# A nanobody against an Arcanobacterium UPF0102 protein

The target, UPF0102 protein SAMN04489737_1668: METLNNRQSLGAWGEETASRYVQSRGWAVLDRNWRSPAGELDIVAYDPARDALVAIEVKTRRCIRYGAPEEAVTGQKIERIRRAFGHWQHIQRRRAARIAIDVIAITARTVDDFRLNHIRNVA

The starting nanobody, numbered sequentially rather than by an antibody scheme: QVQLQESGGGLVQAGDSLRLSCTTSGSISSDGFMGWFRQAPGEEREFGASIDSSGGTFYADSVKGRFTISRDNAKNTVYLQMNSLKAEDTAVYYCAALEIIRRGSLKVNIYWGQGTQVTVSS

This is the structural model for those sequences.
Amino acid sequence: METLNNRQSLGAWGEETASRYVQSRGWAVLDRNWRSPAGELDIVAYDPARDALVAIEVKTRRCIRYGAPEEAVTGQKIERIRRAFGHWQHIQRRRAARIAIDVIAITARTVDDFRLNHIRNVA
Amino acid sequence: QVQLQESGGGLVQAGDSLRLSCTTSGSISSDGFMGWFRQAPGEEREFGASIDSSGGTFYADSVKGRFTISRDNAKNTVYLQMNSLKAEDTAVYYCAALEIIRRGSLKVNIYWGQGTQVTVSS
């Protein structure tokens, strides 16, 4: 079954896939698709091993064949994520001792044939 | 203050089974989970398995199909049944309890047991 036909379906699939991935690593997902005038966050989770709140930017792309280098998340995008994450923490009235920003990059041929790269601590 | 006590570790041969137990002393009220992490020498602590308050279970890929997590609420105990053990499963196994409370402010706390050694010889 192919659910990767447009950008909305691809993005929703990618975020769900990233959510399942971090849960399979023992994380707890706290929020998804958090939106405010201050910014947007794809996933906010807690990583018990780091004892950290983590904002996760999910990048998903479709490919015909593997091998192309993954596109990096820009410093400007990271700073926007950092600002949004600060607002999220303020709204939750939560001051974490540790916070991190991670990127999950997913390259998919189909929903059953994909590769996931988890890039920890990009900020 | 929640305290967690693991038991059931030991030395076994590859292919053997073991059952770990984790008993809590205290109440955990949350949307979190209870579970097992493990740490081999020189490695970071890695996730094994968890069970949430609704009975949902999650497993690391390395143990899926071989390990089964379960809960007995009457005994405040979580079990990890480990089948088809491999040398790679050798580690200290830690019980963990994650507390998530959303009352006015977000409270996220992790509690760890002292660990129980599992050694699998080939």
């Amino acid at each position: 079954m192919e659910t990767l036909n447009n950008r909305q379906s691809l993005g929703a699939w990618g975020e769900e896939t990233a959510s399942r991935y971090v849960q399979s690593r023992g994380w707890a997902v706290l929020d998804r698709n958090w939106r405010s005038p201050a910014g947007e966050l794809d996933i906010v989770a807690y990583d018990p091993a780091r004892d950290a709140l983590v904002a996760i930017e999910v990048k998903t792309r479709r490919c015909i064949r593997y091998g192309a280098p993954e596109e990096a998340v820009t410093g400007q995008k990271i700073e926007r994520i950092r600002r949004a994450f600060g607002h999220w923490q303020h709204i939750q009235r939560r001051r974490a001792a540790r916070i991190a920003i991670d990127v999950i990059a997913i390259t998919a041929r189909t929903v059953d044939d994909f590769r996931l790269n988890h890039i920890r601590n990009v900020a | 203050q929640v305290q967690l006590q693991e038991s059931g570790g030991g030395l076994v041969q590859a292919g053997d089974s073991l059952r770990l137990s984790c008993t809590t002393s205290g109440s955990i009220s949350s949307d979190g989970f209870m579970g097992w992490f493990r740490q081999a020498p020189g490695e970071e602590r890695e996730f094994g398995a968890s069970i949430d308050s609704s009975g949902g279970t999650f497993y690391a890929d390395s143990v899926k199909g071989r390990f089964t997590i379960s809960r007995d609420n009457a005994k405040n105990t979580v079990y990890l049944q480990m089948n088809s053990l491999k040398a790679e499963d050798t580690a200290v196994y830690y019980c963990a309890a994650l507390e998530i409370i959303r009352r006015g402010s977000l409270k996220v706390n992790i509690y760890w047991g002292q660990g129980t050694q599992v050694t699998v010889s080939s």

The site centred on the target's strand residues A28, L30 and Y46, flanked by Q23 to G26, P48 and the stretch around R93. The binder's CDR3 lay across L30 and Y46, while its framework residues F37 and F47 rested on the target's P48 and S24 to G26, respectively. All structures and outcomes were computed, not measured: each mutation's effect was inferred from a model's assessment of the interface.

Mutations were made in the binder, always on the best design so far, the incumbent.

## I110T

The predicted consequence of I110T was stronger binding. In CDR3, isoleucine had packed against the target's Y46; the smaller, polar threonine only grazed Y46 and P48. Elsewhere, binder L98 gained contact with the target's A28 and P48, and F37 with A49, while S105 and L106 lost links to the target's R93 and Q92. The benefit may have come from this resettling, since the local contacts did not explain it. The mutant became the incumbent.

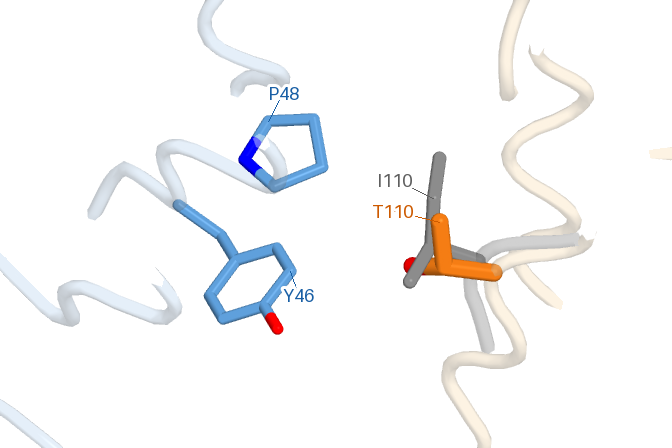
I110T by target Y46 and P48, with the old binder laid onto the new pose (old side chain gray, new orange, target blue). Only one of the repeated predictions is pictured each time, with dashes for its possible hydrogen bonds; a bond that most other predictions lack is treated as absent in the text.

## V108P

With V108P, affinity was expected to fall sharply. The CDR3 valine had packed against the target's L30, Y46 and R94, and its backbone had hydrogen-bonded to R94. The mutant could not be docked reliably. Proline lacks an amide hydrogen and restricts the backbone, either of which might have disrupted this attachment. Valine stayed.

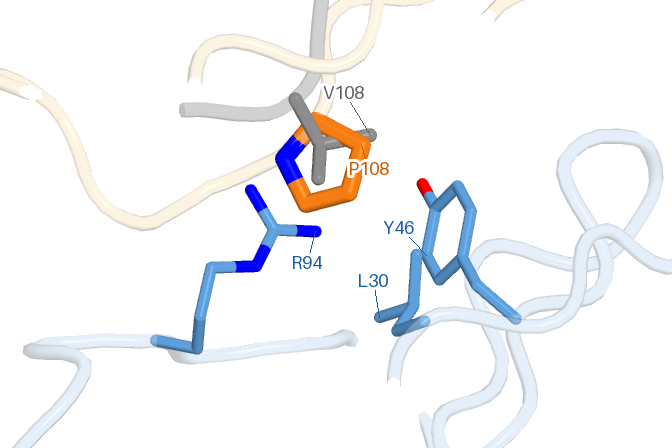
V108P laid onto the earlier pose, with target L30, Y46 and R94.

## F33Y, L98I and N109K

Against the incumbent, the mutant with F33Y, L98I and N109K won on predicted affinity. In CDR1, phenylalanine had merely packed on the target's G26 and A28, whereas tyrosine, with its added hydroxyl, hydrogen-bonded to the backbone of both. In CDR3, I98 retained leucine's contacts with the target's Y46 and P48 but not A28. K109 brushed the target's Y46 and D51, where asparagine had made no lasting contact. Binder R102 also gained a salt bridge to target D31. No mutation could be credited alone, and all three were carried forward.

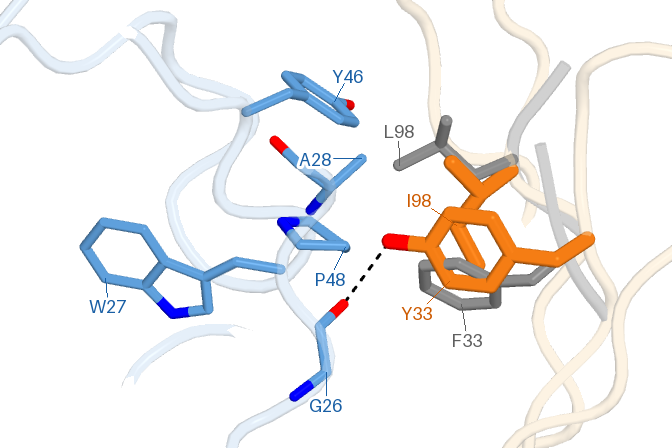
F33Y and L98I by target G26 to A28, Y46 and P48, with the old binder laid onto the new pose.

## I101P, G104R, K107P and V108I

The model estimated that I101P, G104R, K107P and V108I together boosted binding. All four lay in CDR3. P101 made a backbone hydrogen bond to target R94, where isoleucine had had no steady partner. Glycine 104 had only skimmed target Q92; arginine hydrogen-bonded to it and packed along R93 and R94, despite the like charge. P107 rested on target R95, which lysine had scarcely reached. Valine 108 had by now been packing on the target's Y46 and L53; isoleucine covered L30, Y46 and R94 and paired backbone to backbone with R95.

Binder R102 lost its contacts with the target's L30 and D31, so the loop appeared to have shifted its grip toward Q92 to R95, perhaps steadied by the prolines. This mutant became the incumbent.

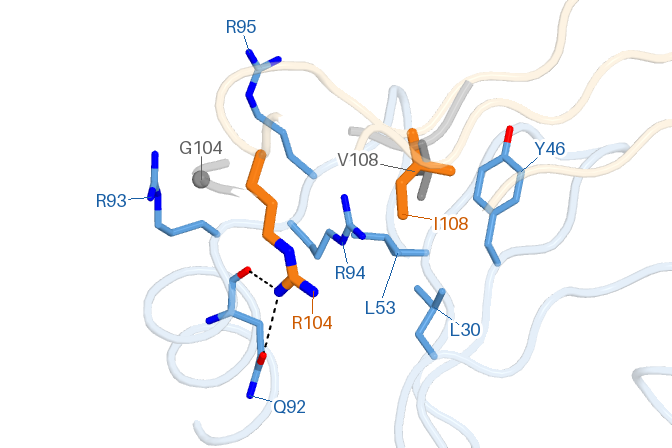
V108I and G104R with target L30, Y46, L53 and Q92 to R95.

## Y33F, R104G and T110L

Combining Y33F, R104G and T110L greatly weakened predicted binding. F33 still packed on target A28 but had no hydroxyl to bond with, and G104 gave up arginine's hold on the target's Q92 to R94. In the incumbent, T110 had come to hydrogen-bond with target Y46; leucine only packed on P48 and D51. The salt bridge from binder E44 to target R120 also vanished. With polar links lost at several places, no single cause stood out. The incumbent remained.

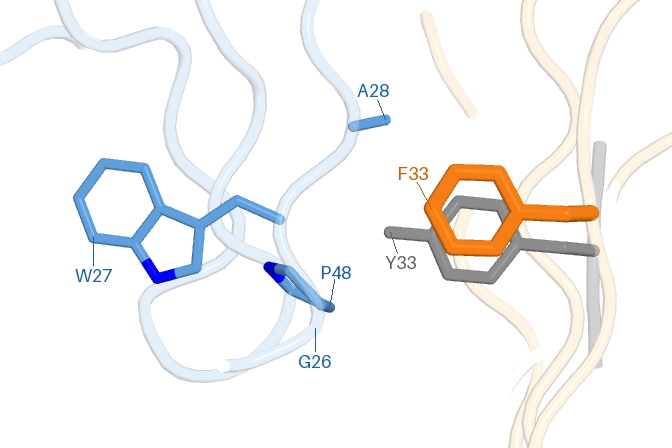
Y33F with target G26 to A28 and P48.

## Y33S, Y59D, I98V and P101H

With Y33S, Y59D, I98V and P101H, affinity was predicted to fall, and the set was dropped. Serine kept a hydroxyl but, presumably too short, lost tyrosine's contacts with the target's G26 and A28. D59 in CDR2, like the tyrosine before it, only grazed target S24. V98 still packed on the target's Y46 and P48, and H101 kept the backbone bond to R94. Position 33 was thus the likeliest cause.

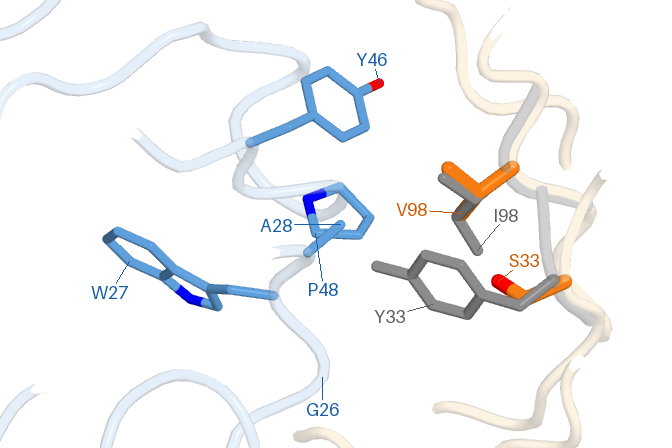
Y33S and I98V with target G26 to A28, Y46 and P48.

## Y59F

The Y59F mutant roughly tied with the incumbent on computed affinity and was not adopted. Both rings made only glancing contact with target S24, suggesting that this hydroxyl contributed little.

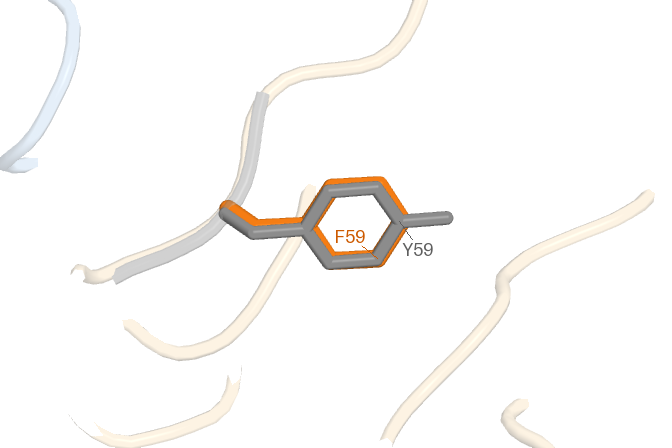
Y59F, with no target residue close enough to be drawn.

## Y33W, I100L and R104E

The model estimated that Y33W, I100L and R104E diminished binding. Tryptophan packed on the target's G26 and A28 without tyrosine's hydrogen bonds. In CDR3, L100 packed on target L30, which isoleucine had only brushed. E104 touched target R93 and made a backbone bond to R95, but lost the bonds to Q92. Although glutamate might seem suited to this arginine-rich loop, it formed no salt bridge there. None of the three was kept.

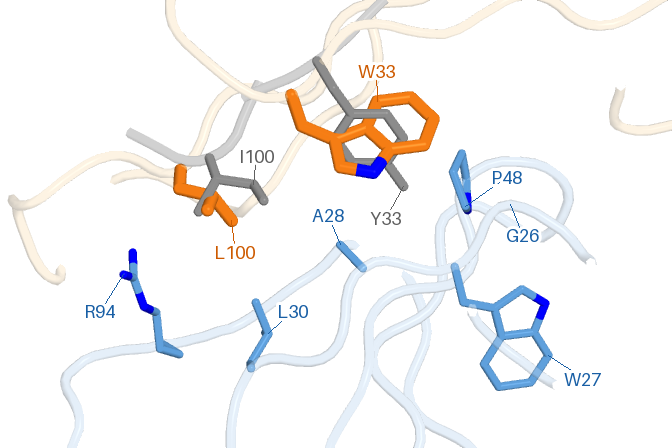
Y33W and I100L with target G26 to A28, L30, P48 and R94.

## Y33K

The computed consequence of Y33K was weaker binding. Lysine only skimmed the target's W27 and A28, losing both the ring's packing and its backbone bonds. A long, flexible donor was apparently no substitute for a hydroxyl held on a rigid ring, and tyrosine stayed.

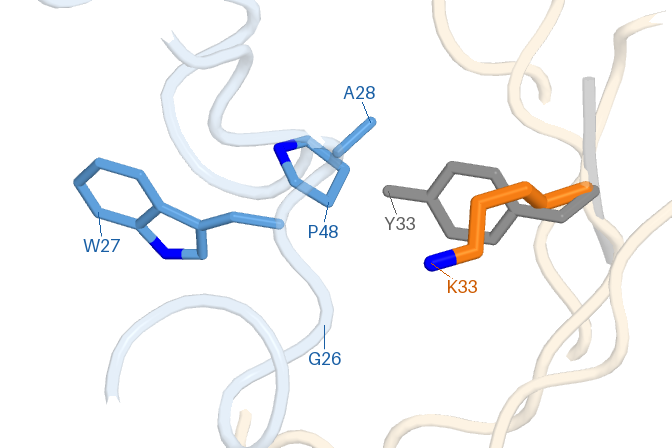
Y33K with target G26 to A28 and P48.

## Y59N

With Y59N, affinity was expected to hold about steady, so the incumbent stood. Asparagine grazed target S24 much as tyrosine had, implying that even the ring was dispensable at this peripheral position.

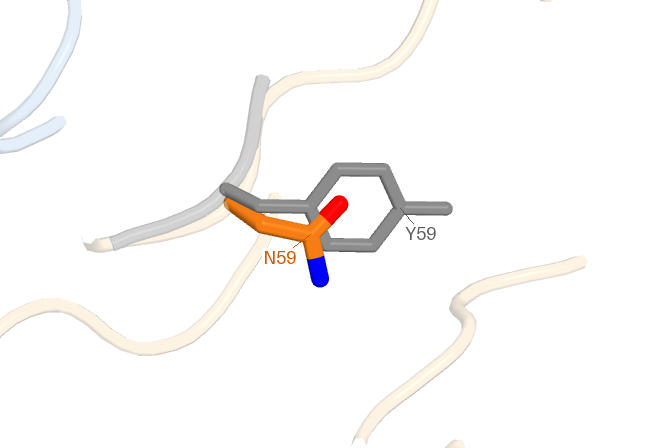
Y59N, with no target residue near enough to be shown.

## Y33N, F58I, P101R and I108S

The mutant with Y33N, F58I, P101R and I108S lost heavily on predicted affinity and was discarded. N33 had no steady contact, and I58 in CDR2 loosened phenylalanine's packing on target Q23. R101 lost the backbone bond to target R94. S108 kept the pairing with target R95 and contact with Y46, but no longer covered L30 or R94. Binder R104 also let go of target Q92. The losses probably compounded.

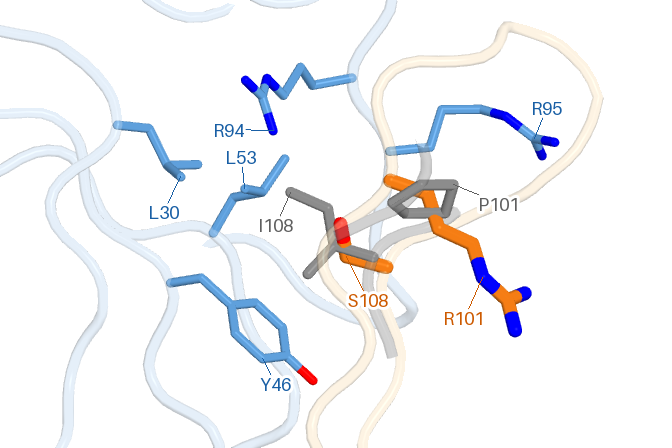
I108S and P101R with target L30, Y46, L53, R94 and R95.

## Y33I, Y59P and L106V

The model estimated that Y33I, Y59P and L106V sharply diminished binding. None of the new residues held a steady contact, although only Y33 had been closely engaged; Y59 and, in CDR3, L106 had just brushed the target's S24 and R95. Binder F58 also left target Q23, possibly because the adjacent proline distorted the backbone. The incumbent was retained.

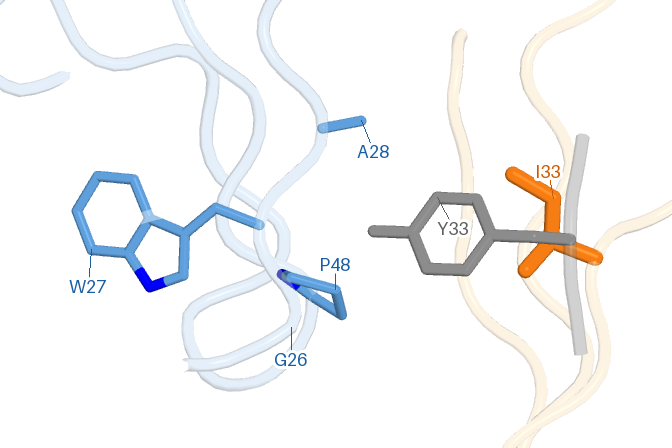
Y33I with target G26 to A28 and P48.

## Y33D, R104L, I108L and T110Y

Together, Y33D, R104L, I108L and T110Y severely weakened predicted binding and were set aside. They replaced the residues that had hydrogen-bonded to the target's G26, A28, Q92, R95 and Y46. The model found no dependable arrangement for the complex, so new contacts could not be assessed.

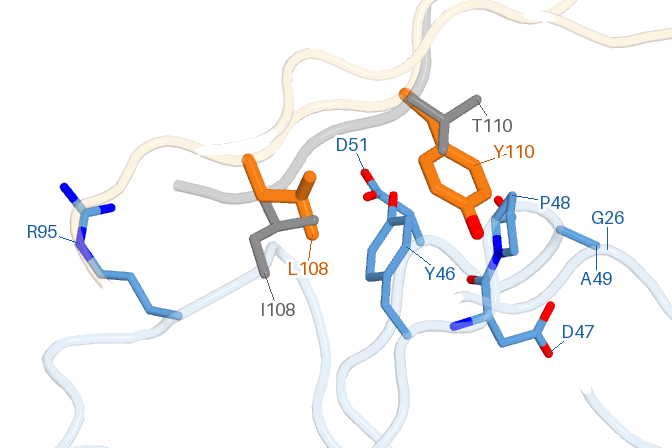
I108L and T110Y laid onto the earlier pose, with target G26, Y46 to A49, D51 and R95.

## Y33F, P101I, R104F and I108F

With Y33F, P101I, R104F and I108F, affinity was predicted to drop steeply. Again the mutant's placement was uncertain. Phenylalanine could not supply the side-chain hydrogen bonds of Y33 or R104, and may have been too bulky for I108's place among the target's L30, Y46 and R94. Removing P101 might also have loosened CDR3. The incumbent stood.

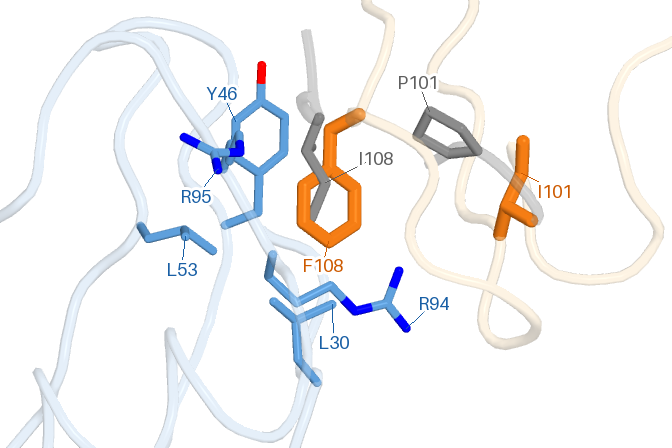
I108F and P101I with target L30, Y46, L53, R94 and R95.

## Y33H

Against the incumbent, Y33H lost on modelled affinity. Histidine, though aromatic and polar, only grazed target A28, and was probably too short to bond with the backbone as tyrosine had. It was not kept.

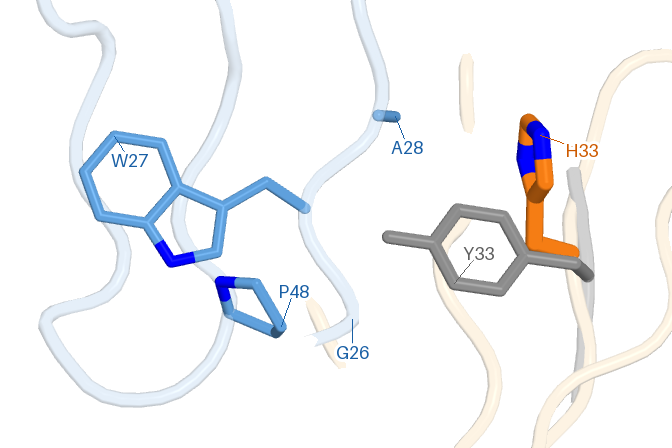
Y33H with target G26 to A28 and P48.

## Y33L

The model estimated that Y33L reduced binding, and tyrosine was retained. Leucine packed on target A28 but lost G26 and both hydrogen bonds, suggesting that nonpolar contact did only part of tyrosine's work.

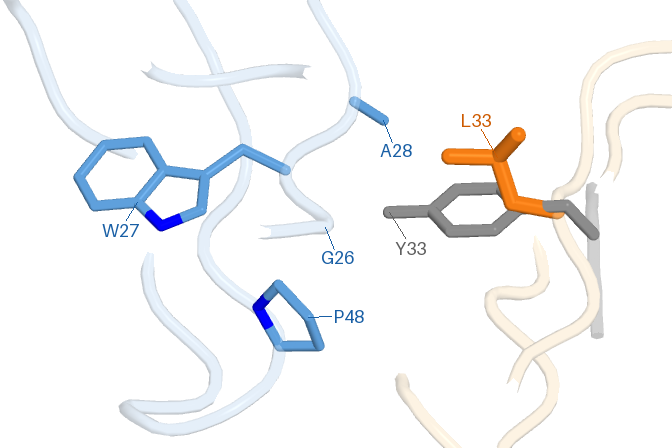
Y33L with target G26 to A28 and P48.

## What the target wanted

The best design carried F33Y, L98I, I101P, G104R, K107P, V108I, N109K and I110T. It had a confidently modelled interface and was predicted to bind far better than the start.

Its sequence: QVQLQESGGGLVQAGDSLRLSCTTSGSISSDGYMGWFRQAPGEEREFGASIDSSGGTFYADSVKGRFTISRDNAKNTVYLQMNSLKAEDTAVYYCAAIEIPRRRSLPIKTYWGQGTQVTVSS

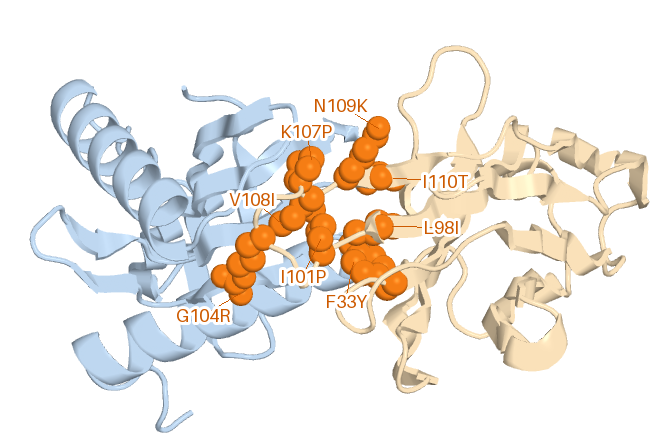
The final complex, target pale blue and binder pale orange, with side chains that differ from the start as orange spheres.

The predictions favored tyrosine at binder position 33, apparently because it both packed on the target's G26 and A28 and bonded to their backbone. Lysine, histidine and leucine each fared worse on their own. At 110, small, polar threonine beat isoleucine and ultimately hydrogen-bonded to target Y46.

The favored design placed branched hydrophobic residues at 98 and 108, over the target's Y46, P48 and L30. It gripped the target's Q92 to R95 through R104, P107 and the backbones of P101, S105 and I108, although these CDR3 choices were supported only in combination. Binder F37, F47 and F58 supplied aromatic packing throughout, and E44 paired with target R120. Position 59 tolerated phenylalanine or asparagine.

The predictions argued against proline at 108, against replacing Y33, and against removing several hydrogen-bonding side chains at once.